# A helical minibinder on a histidine phosphotransferase

The surface this binder covers is mostly helical. One stretch offers small alanines beside leucines and a tyrosine, while the neighboring stretch is more polar, with a glycine set among histidine, lysine, glutamate and glutamine. It belongs to a histidine phosphotransferase from Sphingomonadaceae, and the sequence may represent a single domain of that protein.

Target sequence: MEPVESELIDWKVWADTRAALGPHFVRLLGYFQEDGFQSVDKIEEAMRANDPAAMVLAAHKLKGEALQLGGLKLGIAAETIEMTARACVEHHETPDELIELVVALRPMFEDTLAILGRGTSPLVQQRQPTGFGRRVG

The binder has 94 residues and meets this surface with two helices.

Starting binder sequence: NEEGLSPKEKKELKKQRKIYDKLLKKRAKQMRAMEAGAKTEKELDLVNADVNIMIENLQRMAELVNEPEQKKKVKKVVKETKKAQKEQLAIVSN

The predicted pose of the binder on its target:
């Protein structure tokens, strides 16, 4: 059982998914990393463009992928972005209220990815915030 | 397609299939409970959006495992879940 991170991660979902996929779990994490960075990029771009319609699909995809792996906090954040963006589209409003959440999204995604990957990498003792997935050297 | 596998490999494959089957049954039960808990059309719309994400997740996992039997089981769960969505809509719309 992984320590401390119960509000970030639904460890039951994580354990069930990891056990069911066995050796394929690492590949699922790889897809999550690729798709998740794309989704975060698109959400940030949509925020800069004041374009809530552009947020909806990316947030929905990030939500679905995060929740399947047990990324609970990230999935809730993505759901908030999705639902708020939908309301902004319907009411012809800019997504200003999402600014703080969108700013927090990338570090939240990176933290989530690091935690979900523990025990599947040869570098399982990696705890340092020096750029998970962004090796300096 | 257990043909040509060693006894050890057959044992591991059966174990993996059991774990996958348990996960699939658990997710199907969860989706059914979520559908049954929706008492208005608005609640059902939100529940269905979440259930559809769970379906997409199950389908992706079946593609990664890439075994015909697991894909067939997921298709059956998806079909039964879609039927339950329509049935619950009829209930809450009445």
């Amino acid at each position: 059982m992984e320590p401390v991170e119960s509000e970030l991660i639904d460890w039951k979902v994580w354990a069930d998914t990891r056990a069911a996929l066995g050796p394929h779990f690492v590949r699922l994490l790889g897809y999550f990393q690729e798709d998740g960075f794309q989704s975060v990029d698109k959400i940030e771009e949509a925020m800069r463009a004041n374009d809530p319609a552009a947020m909806v699909l990316a947030a929905h995809k990030l939500k679905g992928e995060a929740l399947q792996l047990g990324g609970l906090k990230l999935g809730i954040a993505a759901e908030t972005i999705e639902m708020t963006a939908r309301a902004c589209v319907e009411h012809h409003e800019t997504p200003d209220e999402l600014i703080e959440l969108v700013v927090a999204l990338r570090p939240m995604f990176e933290d989530t990815l690091a935690i979900l990957g523990r025990g599947t990498s040869p570098l399982v003792q990696q705890r340092q915030p020096t750029g998970f997935g962004r090796r300096v050297g | 397609n257990e043909e040509g596998l060693s006894p050890k490999e057959k044992k591991e494959l059966k174990k993996q299939r059991k774990i996958y089957d348990k996960l699939l049954k658990k997710r199907a039960k969860q989706m059914r409970a979520m559908e049954a808990g929706a008492k208005t059309e608005k609640e059902l719309d939100l529940v269905n959006a979440d259930v559809n994400i769970m379906i997409e997740n199950l389908q992706r996992m079946a593609e990664l495992v890439n075994e015909p039997e697991q894909k067939k089981k997921v298709k059956k769960v998806v079909k039964e879940t879609k039927k339950a969505q329509k049935e619950q809509l009829a209930i809450v719309s009445n």

Nothing here is measured experimentally; both the structures and the effects on binding are computational predictions. The variants form a ranked series, in which each trial mutates the running best and is compared with it.

At the start, binder helix 1 lays Q16, I19, L23 and K26 along the target from K12 to A20. Helix 2 sets D50, I53 and N57 against the region around target G64, while its R60, M61 and L64 reach toward target L21, L28 and Y31.

## The contact faces of the two helices

Trial 1 combines L23→R, I53→H and N57→S, and the set is predicted to underperform the running best. In the starting design, binder L23 rests on target D16 and A20, and binder I53 on target H60, K63 and G64. Binder N57 hydrogen-bonds to the backbone of that glycine and lies against target Q68. The variant cannot be placed reliably, so its contacts are unknown. Making two hydrophobic contacts polar while shortening a hydrogen-bonding side chain could be costly, but the effects cannot be separated.

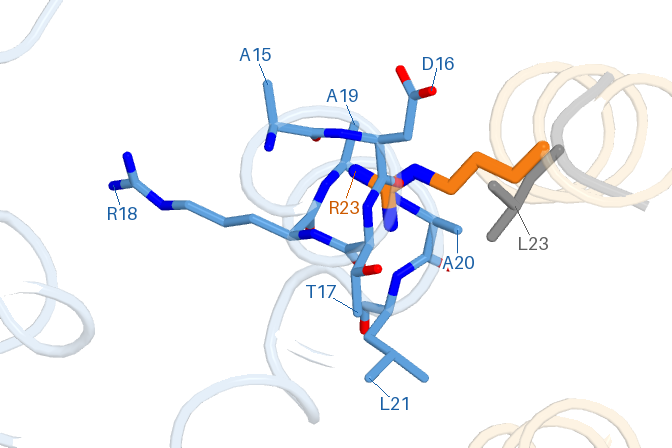
L23→R, overlaid on the earlier pose, with the old side chain gray, the new one orange, and target residues including D16 and A20 blue. The close-ups each come from a single predicted structure, whose polar contacts are dashed; the description keeps to bonds found in a majority of the models.

In trial 2, with K26→R, I53→W and L64→N, the binder is expected to bind less strongly. Binder K26 starts with a salt bridge to target D16, close to the like charge of target K12, and binder L64 lies on target L28 and Y31. No dependable pose emerges for the variant. Arginine preserves the charge, so I suspect the bulky tryptophan or the polar asparagine, though neither is isolated.

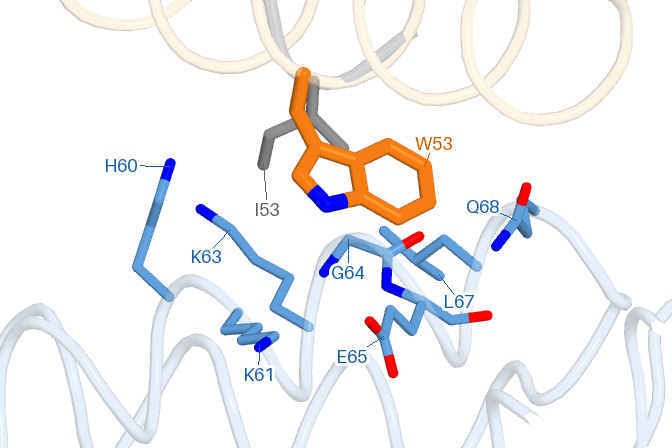
I53→W, overlaid on the earlier pose, near target H60, K63, G64 and Q68.

Trial 3 makes L64→Q alone, and predicted binding moves downward. The new arrangement is uncertain, but the leucine's partners, target L28 and Y31, offer a largely nonpolar surface. An amide there would probably shed water without gaining good hydrogen bonds in return.

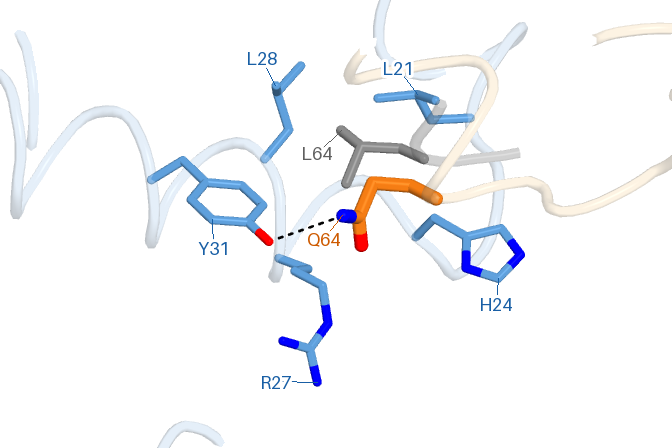
L64→Q among target L21, H24, R27, L28 and Y31.

With Q16→N, I53→W and R60→A in trial 4, the binder's modelled hold loosens. Binder Q16 originally hydrogen-bonds to the backbone of target A20, while binder R60 leans on target L28 and pairs with target E65. Alanine cannot keep that salt bridge, and tryptophan may crowd the close approach to target G64. Without a trustworthy pose or separate mutations, both explanations remain guesses.

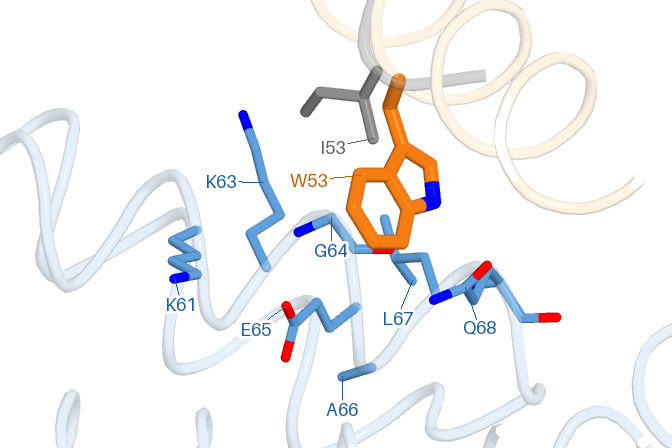
I53→W, overlaid on the earlier pose, beside target K63, G64, E65 and Q68.

## Helix 2 opposite target L21 and K63

As for M61→R in trial 5, the prediction is looser binding. The methionine sits against target L21, and where the arginine would settle is unresolved. A full charge is plausibly hard to accommodate beside that leucine.

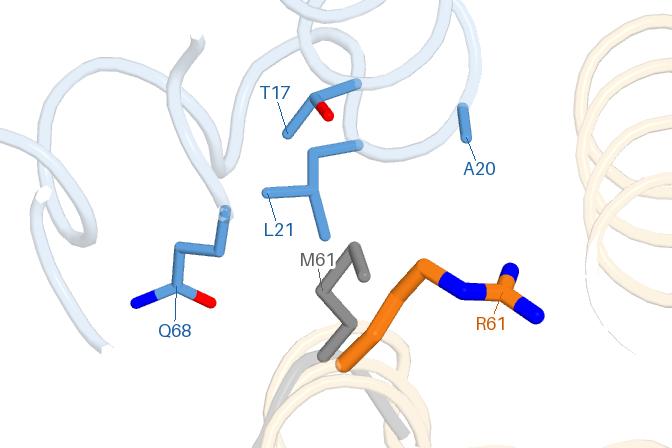
M61→R, overlaid on the earlier pose, with target T17, A20, L21 and Q68.

Trial 6, D50→E, ranks below the running best in the computation. Binder D50 forms a salt bridge with target K63 while sitting near the negative charge of target E79. Glutamate has the same charge and one more methylene, so reach may matter in balancing attraction and repulsion. The variant's placement is too uncertain to confirm this.

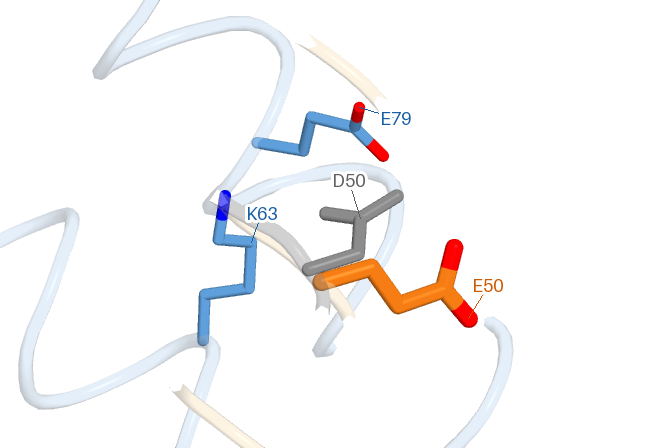
D50→E, overlaid on the earlier pose, with target K63 and E79.

Given M61→V in trial 7, the binder is predicted to bind less strongly, again with no reliable pose. Valine is hydrophobic, but it is short, branched near the backbone and less comfortable in a helix. It may fail to reach target L21 as methionine does. The starting design remains the running best.

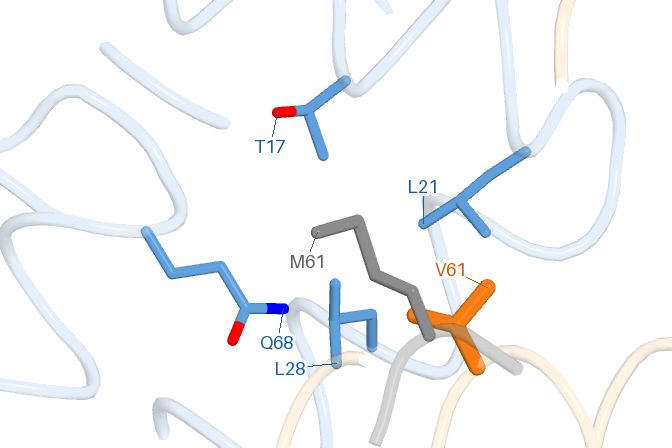
M61→V with target T17, L21, L28 and Q68.

## Around target A19, A20 and L21

Trial 8 makes Y20→F, and modelled binding moves sharply upward. The binder's tyrosine only grazes target A20, whereas phenylalanine settles against it. The sole chemical difference is a hydroxyl, and removing it probably lets the ring cover the alanine's methyl group without burying a polar atom. F20 is carried forward.

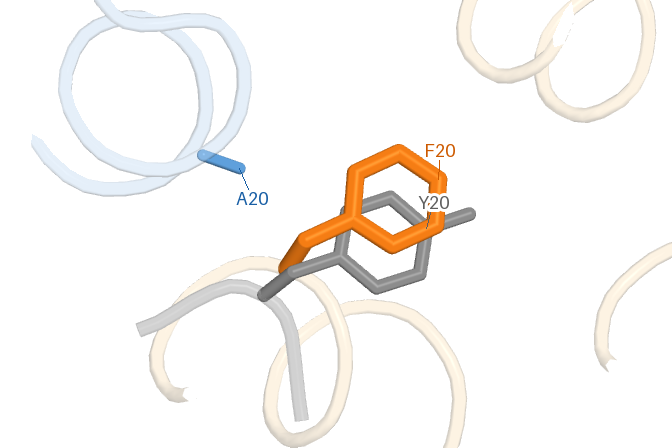
Y20→F beside target A20.

With Q16→F in trial 9, the predicted hold loosens greatly. In the running best, binder Q16 both touches target A20 and hydrogen-bonds to its backbone. The variant has no convincing placement, but phenylalanine cannot supply that bond, and its rigid ring may be too large so near the target's main chain.

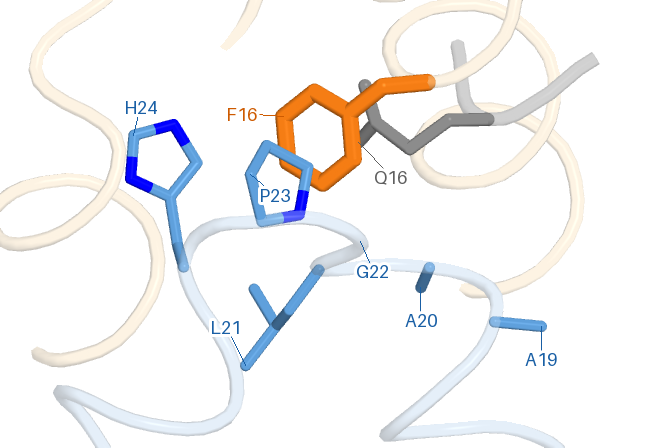
Q16→F beside the target stretch from A19 to H24.

For trial 10, Q16→N, A49→Q and M61→Q together, the prediction is tighter binding. Binder N16 gives up the bond to target A20 and only brushes that region. Binder position 49 exchanges a backbone hydrogen bond with target H60 for a hydrogen bond to target R86. Binder M61 had been touching target L21 and Q68; glutamine keeps the leucine contact and hydrogen-bonds to Q68, plausibly suiting a spot where nonpolar and polar surfaces meet.

Elsewhere, binder L46 leaves target R86, and binder D50 comes near target E79 again. No single mutation can take credit for this mixed exchange, and all three enter the running best.

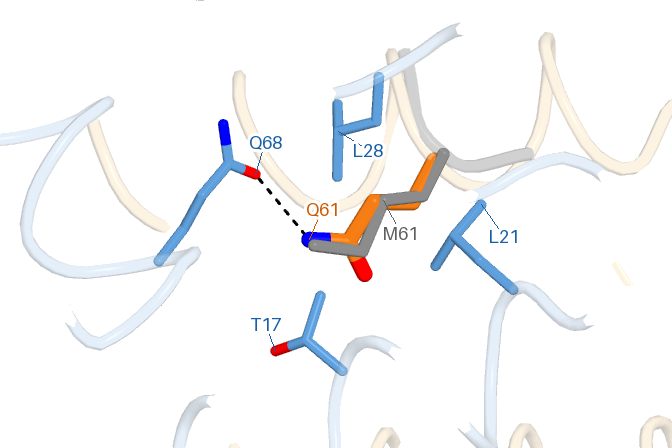
M61→Q with target T17, L21, L28 and Q68.

Trial 11, I19→A, outperforms the running best by a wide predicted margin. The isoleucine touches target A19 and A20, while the binder's new alanine touches only target A19. Contacts appear elsewhere, however: binder N16 hydrogen-bonds to the backbone of target A19, binder L46 returns to target R86, and binder V65 meets target L21. Binder R60 loses its contact with target L28. My reading is that isoleucine acts as a wedge, and trimming it lets both helices seat better. The alanine is kept.

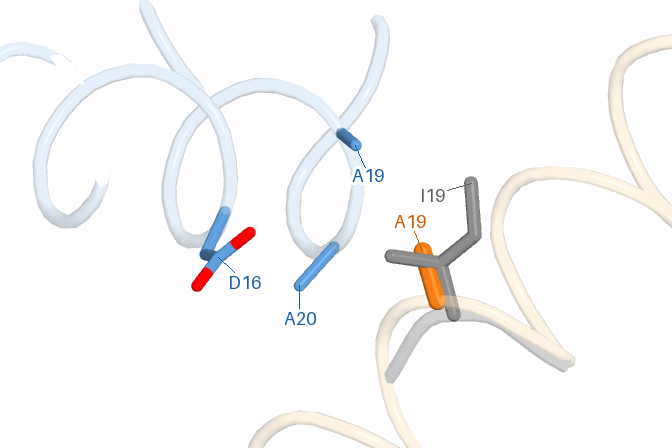
Binder I19→A opposite target D16, A19 and A20.

## The flanks at target R86 and A20

If Q49→A is made, as in trial 12, the binder is expected to bind about as strongly. In the running best, binder Q49 has both a backbone hydrogen bond to target H60 and a hydrogen bond to target R86. Alanine keeps only the first, suggesting that the second adds little, perhaps because water competes for it. The running best retains Q49.

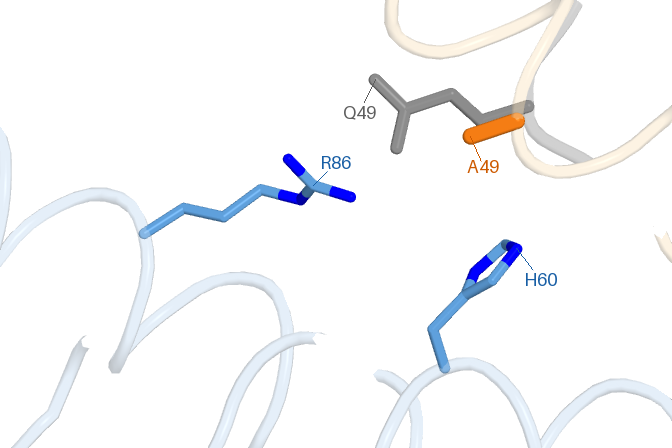
Q49→A with target H60 and R86.

After F20→Y, R27→M and L46→E in trial 13, computed binding moves downward. Binder Y20 still lies against target A20. Binder position 27 loses its faint contact with target T17 and V13, and E46 finds no steady partner where leucine had rested on target R86, despite the opposite charges. Binder V65 gains a contact with target H24. The restored hydroxyl is a reasonable suspect given trial 8, but the other mutations may contribute.

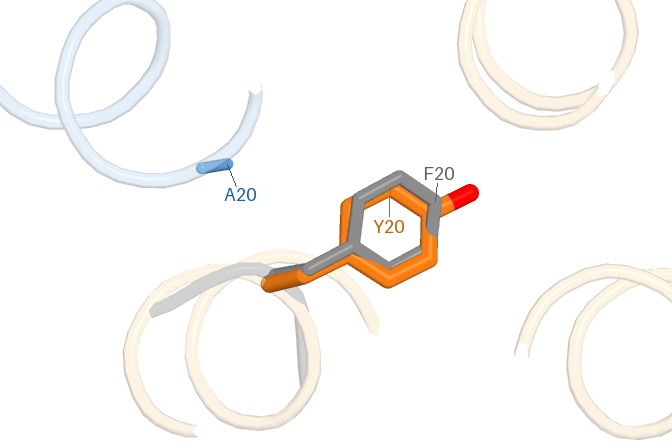
F20→Y beside target A20.

With N16→Q in trial 14, the predicted hold stays about the same. Asparagine hydrogen-bonds to the backbone of target A19; the longer glutamine bonds to the backbone of target A20 and rests against that residue. Either amide apparently finds a main-chain partner, which the phenylalanine of trial 9 could not do. N16 stays.

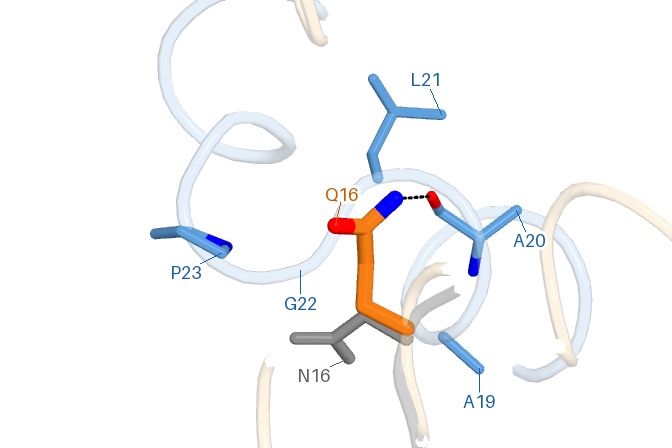
N16→Q beside target A19, A20, L21, G22 and P23.

As for Q49→L in trial 15, the variant is modelled to bind much like the running best. The bond to target R86 goes, the backbone bond to target H60 persists, and binder I53 picks up target K61. Alanine, glutamine and leucine all favor helices, and their similar standing suggests that little else is asked of this side chain. Q49 is retained.

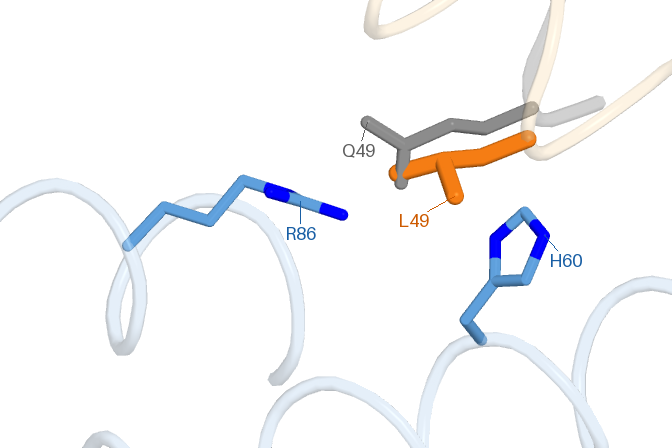
Q49→L with target H60 and R86.

## Side chains over target Y31 and A20

Trial 16, R60→W, is predicted to underperform the running best. Binder R60 now lies along target Y31 and forms salt bridges with target D35 and E65. Tryptophan keeps the tyrosine contact but loses both bridges. Binder L46 also leaves target R86, binder Q49 loses its backbone bond to target H60, and binder D50 is no longer near target E82. The site seems to favor arginine's combination of a nonpolar stem and a positive tip.

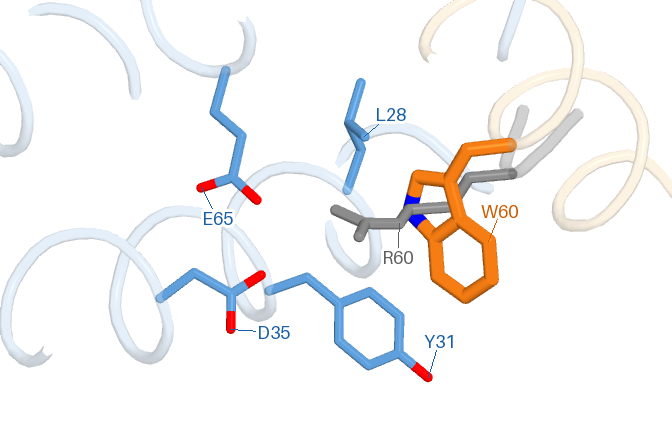
R60→W among target L28, Y31, D35 and E65.

Given F20→I in trial 17, the binder is expected to bind far less strongly. Isoleucine still contacts target A20, and binder V65 even gains target H24, so the contacts alone do not explain the drop. Perhaps a flat, nonpolar ring covers the alanine in a way that a branched side chain cannot.

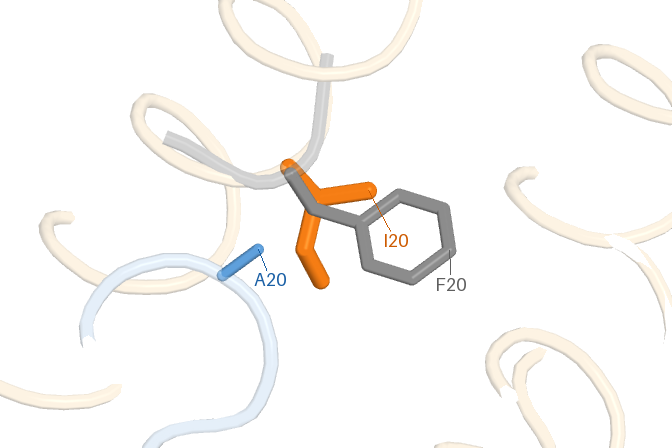
F20→I beside target A20.

## The whole interface

The overall best is the design from trial 11, predicted to bind far better than the start. It carries Q16→N, I19→A, Y20→F, A49→Q and M61→Q.

Final binder sequence: NEEGLSPKEKKELKKNRKAFDKLLKKRAKQMRAMEAGAKTEKELDLVNQDVNIMIENLQRQAELVNEPEQKKKVKKVVKETKKAQKEQLAIVSN

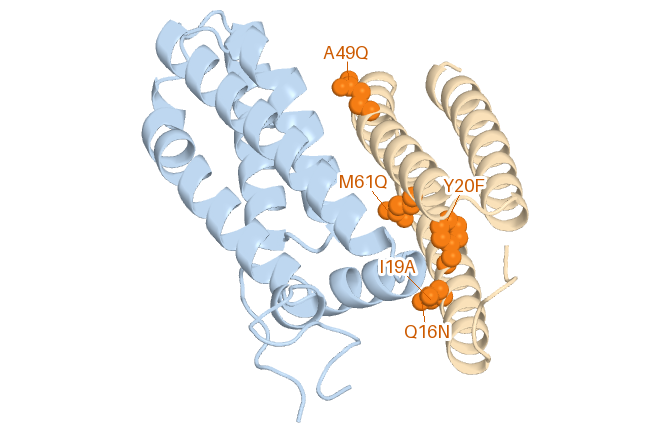
The final complex, with the target pale blue, the binder pale orange, and side chains that differ from the start shown as orange spheres.

On binder helix 1, the predictions favor a close fit over target A19 and A20. The clearest preferences are a small alanine at position 19 and phenylalanine at 20, where tyrosine and isoleucine both fare much worse. Position 16 takes either amide to reach the target backbone, but disfavors phenylalanine. Binder L23 and K26 complete this face against target A20 and D16, although neither is varied alone.

On helix 2, the predictions favor aspartate over glutamate at 50, opposite target K63, and arginine at 60, between target D35 and E65. They prefer leucine to an amide at 64, against target L21, L28 and Y31. Position 61 appears to suit a long, uncharged, unbranched side chain such as glutamine or methionine, with arginine and valine best avoided. Binder I53 and N57 near target G64, and binder L46 on target R86, are reasonable to keep, though the evidence comes only from combined mutations. Position 49 is permissive, accepting alanine, glutamine or leucine with about the same predicted binding.